# Design review: a minibinder for the Halomonas CxxH/CxxC protein

The target, a CxxH/CxxC protein from Halomonas: MRPITLDLDPQGRRILSCACGTIEIARANDWQEFTIEALDHDLARVTCDRCDRQARLGLDVEPSPSPQPTW

The starting design, an 80-residue minibinder: SKKEIERLIKELAKKADEAEDTIEGVPNALELMAKIINKSKKKSTMRKLLRILRRMKRKFPKYDYLLYYFRRQLMRVLNA

Predicted structure:
């Protein structure tokens, strides 16, 4: 079981979940409960700010890199 | 403040009952549920949230994947 998981909903919302029970939904990289450190183009280290568990996660960069789809 | 968690639970129950099957309805209610989970790790709170979540599951089957993630987190706290 991974300590932190990233899931997507069909509308492109990102869900980070930690084994400690912490959970957050975000539409962009505006996380309040998790710290994201970019390691590579498609890889990040995610830390749960509540329990300090860490995981390396492949981020879905394509839905995320643009600040706004059409503006 | 002193009863903030209980106020948030009541607000959540109202949001869940009033949620529409829209792009923002169920996810907005679940954002509030996440806030409550993260603010309180009490098992009694988690049981109240689980009841609300089960009611949402009956109303919004197309969000079953998202509701499953929240049930998983509630169970992690309940079983800790």
């Amino acid at each position: 079981m991974r300590p932190i998981t990233l899931d997507l909903d069909p509308q492109g919302r990102r869900i980070l979940s930690c084994a400690c029970g912490t959970i957050e939904i975000a539409r962009a990289n505006d996380w309040q409960e998790f710290t994201i450190e970019a390691l590579d183009h498609d890889l990040a280290r995610v830390t749960c700010d509540r329990c300090d568990r860490q995981a390396r996660l492949g981020l879905d960069v394509e839905p995320s890199p643009s600040p706004q789809p059409t503006w | 403040s002193k009863k903030e968690i209980e106020r948030l639970i009541k607000e959540l129950a109202k949001k869940a009952d009033e949620a529409e099957d829209t792009i923002e309805g169920v996810p907005n209610a679940l954002e509030l549920m996440a806030k409550i989970i993260n603010k309180s790790k009490k098992k009694s709170t988690m049981r109240k949230l689980l009841r609300i979540l089960r009611r949402m599951k009956r109303k919004f089957p197309k969000y079953d994947y998202l509701l499953y993630y929240f049930r998983r987190q509630l169970m992690r706290v309940l079983n800790a």

The site lies mainly on the target's strands. Binder helices 2 and 4 cover a hydrophobic patch of target Ile15, Ile23 and Ile25, bordered by Asp7, Arg13 and the backbone from Cys18 to Thr22. Nothing here is measured; all structures and effects on binding are computed. Each trial is compared with the parent sequence, the best design up to that point.

## The polar border

Trial 1 changes binder Ile23 to His and Leu30 to Ile, and predicted affinity falls sharply. In the parent sequence, loop residue Ile23 rests on target Gln11 and hydrogen-bonds through its backbone to Arg13, while Leu30 in helix 2 grazes target Ile25. The variant cannot be placed reliably, and neither mutation can be blamed alone.

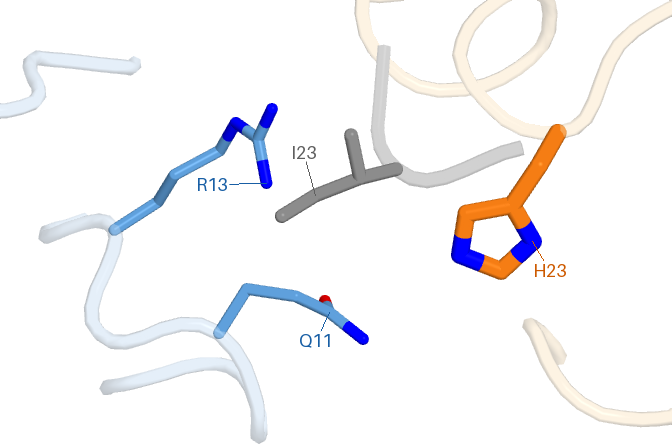
Binder Ile23 to His, with the old side chain gray, the new one orange, and target Gln11 and Arg13 blue. These views use one predicted model apiece and draw its polar contacts as dashes; only those that persist from model to model count as bonds in the text.

Trial 2 assesses binder Asn38 to Tyr with Tyr69 to Asn; the variant is predicted to bind far less strongly. Asn38 in helix 2 hydrogen-bonds to the backbone of target Ile23, and Tyr69 in helix 4 bonds to target Asp7 and covers Ile15. Crowding at one position or lost coverage at the other could be responsible, but no dependable complex emerges.

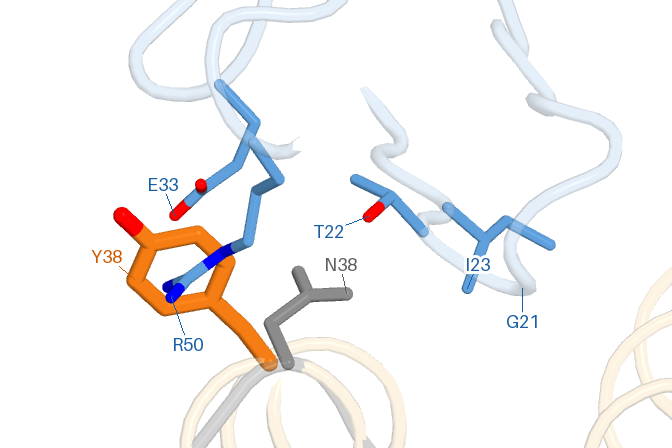
Binder Asn38 to Tyr beside target Thr22, Ile23, Glu33 and Arg50.

In trial 3, the binder Arg76 to Lys variant is expected to bind much worse. From helix 4, arginine hydrogen-bonds to the backbone of target Cys18 and lies against Ala19. Lysine keeps the charge yet yields no trustworthy placement, suggesting that arginine's reach or flat guanidinium group matters.

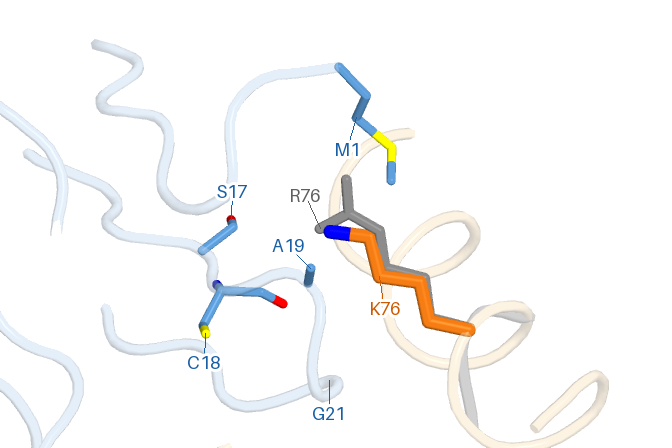
Binder Arg76 to Lys near target Cys18 and Ala19.

## Helix 4 and its neighbours

Carrying Arg71 to Tyr in trial 4, the binder forms a far stronger predicted interaction. The arginine has no lasting target contact, whereas tyrosine packs against Trp71, the target's last residue. Binder Asp64 and Leu67 also engage this tryptophan, so the ring probably helps form a seat for the target's tail. This variant becomes the parent sequence.

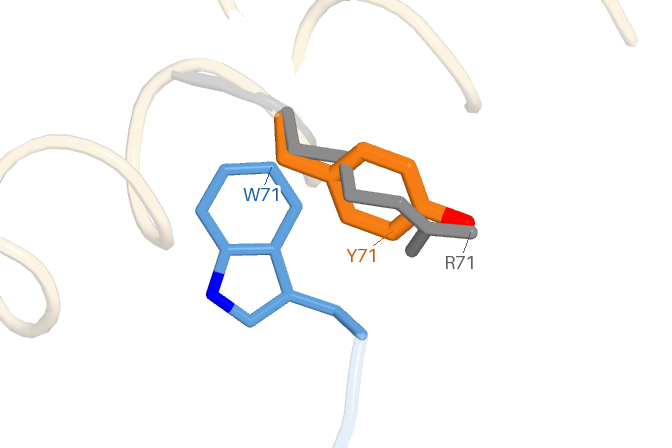
Binder Arg71 to Tyr with target Trp71.

After binder Arg72 to Leu in trial 5, computed affinity is lower. Arginine makes a salt bridge with target Asp7 and a hydrogen bond to Ser17. Leucine can make neither and finds no stable partner, and a new contact between binder Leu66 and target Ile25 apparently does not compensate.

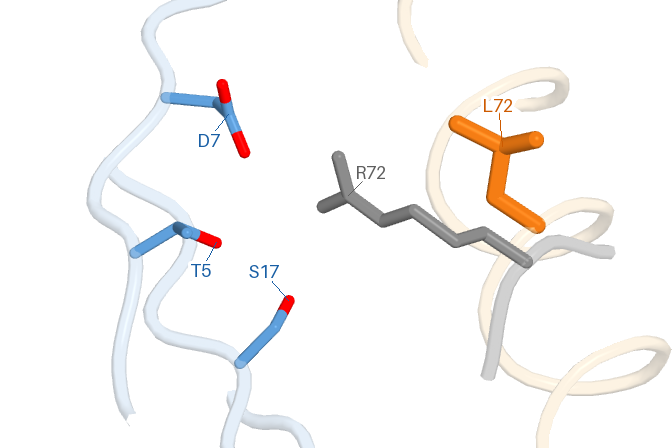
Binder Arg72 to Leu near target Thr5, Asp7 and Ser17.

Trial 6 combines binder Asn38 to Ser with Gln73 to Met, and modelled affinity drops steeply. Both amides hydrogen-bond to target backbone, Asn38 at Ile23 and Gln73 at Cys18, Gly21 and Thr22. Serine is shorter and methionine lacks the amide, so either could break this network, although the variant's binding geometry is uncertain.

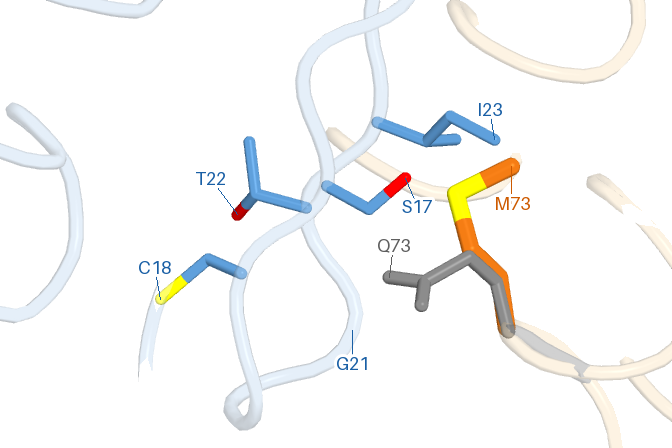
Binder Gln73 to Met beside target Cys18, Gly21 and Thr22.

Trial 7 tests binder Ile37 to Thr with Leu53 to Tyr; predicted binding is far weaker than that of the parent sequence. Ile37 in helix 2 covers target Ile23, and Leu53 in helix 3 meets target Trp71. Threonine may offer too little hydrophobic surface, or tyrosine too much bulk, but there is no reliable complex to distinguish them.

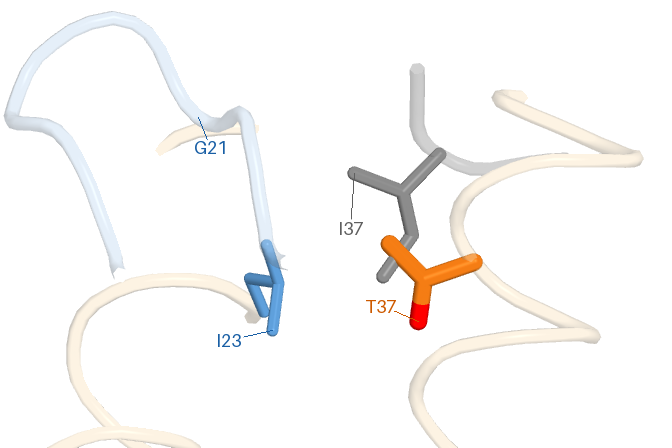
Binder Ile37 to Thr near target Gly21 and Ile23.

## The rim of the interface

In trial 8, the variant with binder Pro27 to Trp and Val77 to Trp is predicted to bind worse. In helix 2, Trp27 keeps proline's contact with target Arg13 and adds packing and a hydrogen bond to Asp9. In helix 4, Trp77 lies on target Gly21, which valine only skims. These added contacts do not explain the decline.

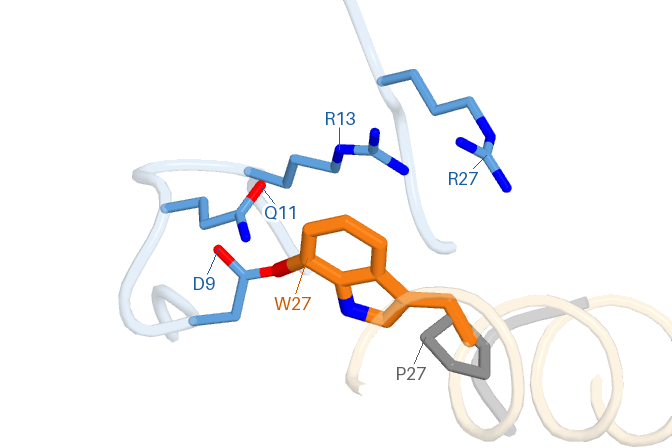
Binder Pro27 to Trp among target Asp9, Gln11, Arg13 and Arg27.

With Ile23 to Gly and Glu24 to Lys in trial 9, the binder makes a stronger modelled interaction. These loop positions give up their contacts with target Gln11 and Arg13. Elsewhere, binder Tyr65 meets target Pro65, Leu66 reaches target Ile25, and Tyr69 bonds to the backbone of target Leu8, while Asp64 loses its packing on target Trp71. A more flexible loop may let helix 4 settle differently, though the charge reversal could also contribute. Both mutations are carried forward.

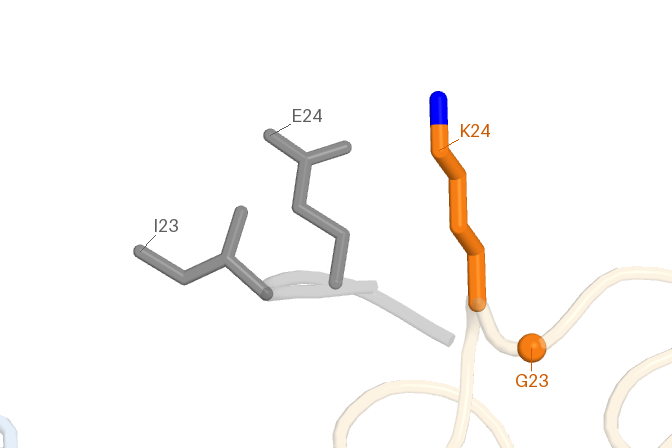
Binder Ile23 to Gly and Glu24 to Lys.

After binder Asp64 to Tyr in trial 10, expected affinity is much lower. The aspartate in helix 4 only brushes target Pro67 and Trp71, whereas tyrosine packs against Trp71 and hydrogen-bonds to it. However, binder Tyr65 loses target Pro65 and binder Gln73 loses target Ser17, so accommodating the ring may disturb the wider fit.

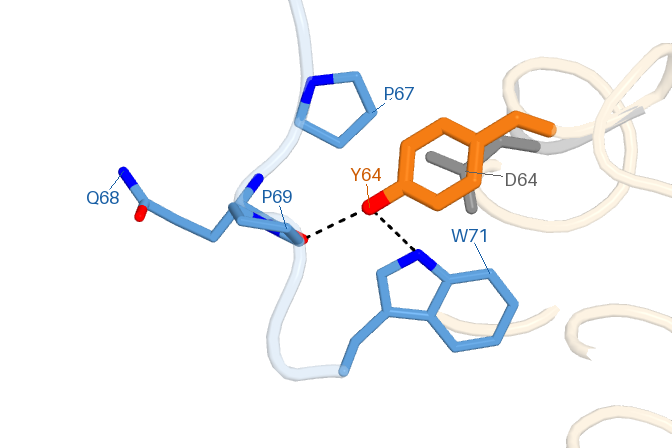
Binder Asp64 to Tyr alongside target Pro67, Gln68, Pro69 and Trp71.

Trial 11 changes binder Pro27 to Val, and predicted affinity hardly moves. Valine sits against target Arg13 as proline does, suggesting that either small nonpolar residue serves, although binder Gln73 loses its packing on target Ser17. The parent sequence keeps proline.

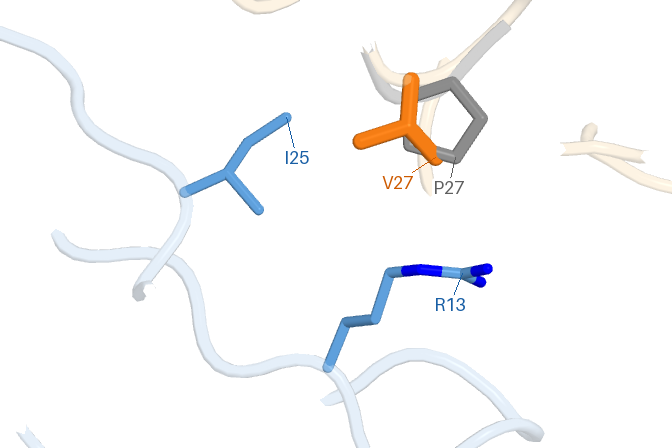
Binder Pro27 to Val near target Arg13 and Ile25.

## The face of the strands

Trial 12 examines binder Gln73 to Thr; the variant is computed to bind far less strongly. Threonine touches target Gly21 and Ile23 but makes none of glutamine's hydrogen bonds to the backbone, presumably because it is too short. Binder Arg76 also loses its hold on target Cys18 and Ala19, so the glutamine may help position it.

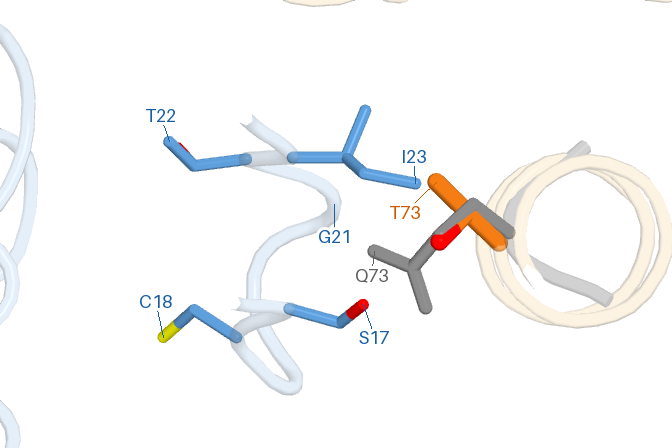
Binder Gln73 to Thr with target Cys18, Gly21, Thr22 and Ile23.

In trial 13, the binder Leu30 to Ala variant is predicted to bind much worse. Leucine's marginal contact with target Ile25 does not account for this, and the variant has no dependable placement. The larger side chain may support the binder's own helix packing.

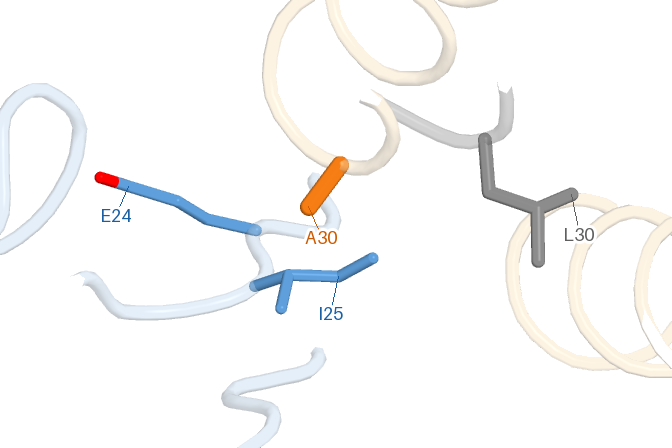
Binder Leu30 to Ala near target Glu24 and Ile25.

Carrying Gln73 to Glu in trial 14, the binder forms a far weaker predicted interaction. Glutamate has the length to reach target Cys18, Gly21 and Thr22, but its side chain cannot donate hydrogen bonds and brings a charge into a packed site. No reliable complex results. Taken with threonine, this suggests that both reach and the amide matter.

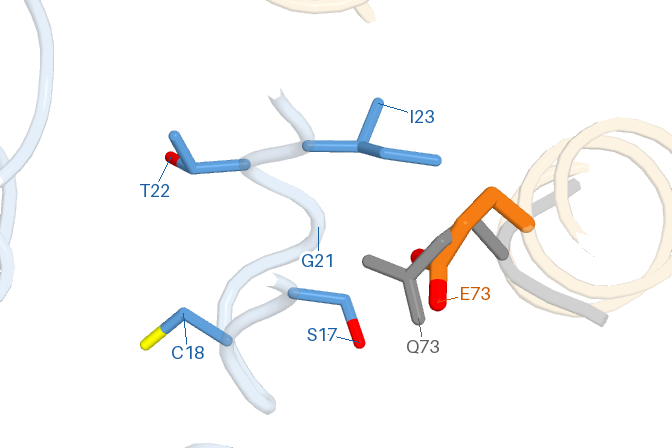
Binder Gln73 to Glu beside target Ser17, Cys18, Gly21 and Thr22.

After binder Leu66 to Ser in trial 15, modelled affinity is lower. Leucine covers target Ile15 and Ile25, while serine instead hydrogen-bonds to Asp9, and binder Tyr69 loses its bond to target Leu8. The new polar contact seems a poor exchange for hydrophobic burial.

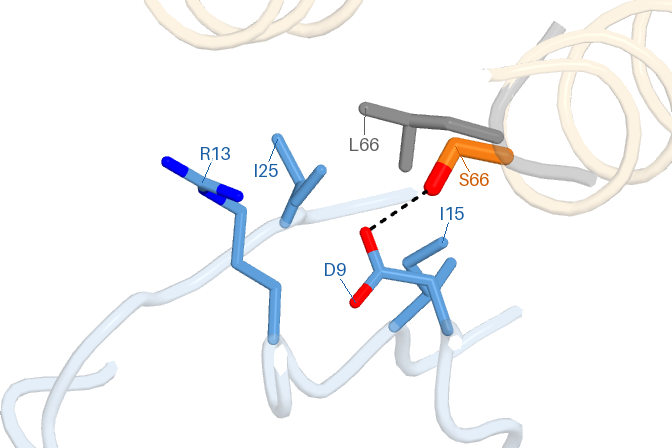
Binder Leu66 to Ser among target Asp9, Arg13, Ile15 and Ile25.

Trial 16 changes binder Tyr69 to Ile, and predicted affinity rises. Isoleucine retains the packing on target Asp7 and Ile15 but gives up Leu8. Binder Glu31 gains a salt bridge with target Arg13, Tyr63 meets target Pro10, and Tyr65 bonds to target Asp7, while binder Pro27, Tyr65 and Leu66 shed some earlier packing. The smaller side chain may allow the interface to resettle. The mutation is kept.

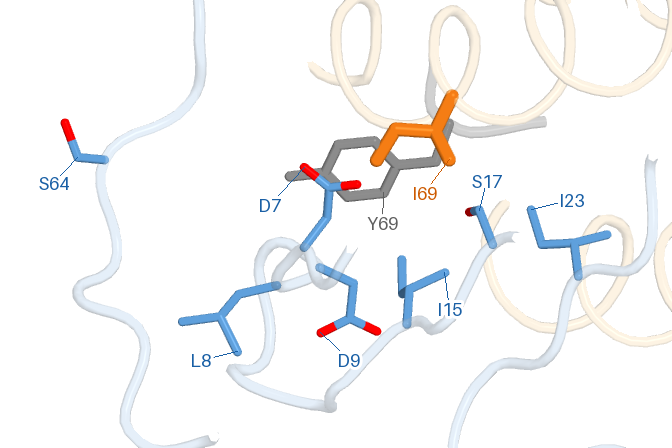
Binder Tyr69 to Ile near target Asp7, Leu8 and Ile15.

## The whole interface

The best design carries Ile23 to Gly, Glu24 to Lys, Tyr69 to Ile and Arg71 to Tyr. Its interface is modelled with confidence, and it is predicted to bind far better than the starting design.

Its sequence: SKKEIERLIKELAKKADEAEDTGKGVPNALELMAKIINKSKKKSTMRKLLRILRRMKRKFPKYDYLLYIFYRQLMRVLNA

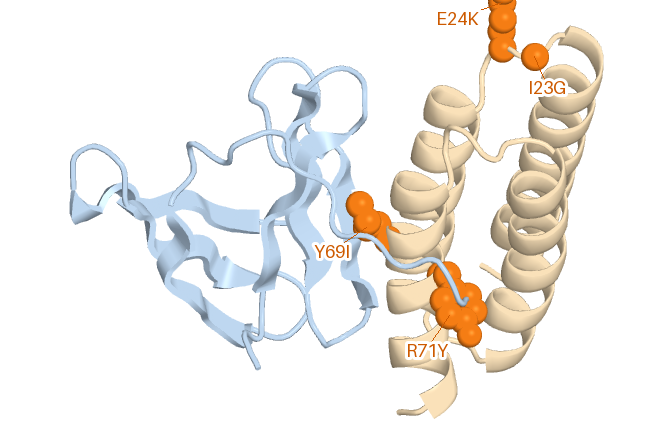
The final complex, with the target pale blue, the binder pale orange and side chains that differ from the start as orange spheres.

The predictions favor specific polar side chains on binder helix 4: arginine at 72 for target Asp7 and Ser17, and glutamine at 73 and arginine at 76 for the target backbone around Cys18. Binder Asn38 also bonds to target backbone, though it is never mutated alone.

Beside these, they favor hydrophobic coverage, with leucine at binder positions 30 and 66 and isoleucine over tyrosine at 69. Binder Ala34, Ile37 and Phe70 cover target Ile23. Tyrosine at binder position 71, joined by Leu53, Leu67 and Tyr68, extends the interface to target Trp71. In the binder loop, Gly23 with Lys24 is preferred as a pair, and position 27 in helix 2 accepts proline or valine.

The predictions argue against shortening or charging binder Gln73, substituting lysine for Arg76, shrinking Leu30 or Leu66, and placing tyrosine at 64 or tryptophans together at 27 and 77, even where those rings add contacts.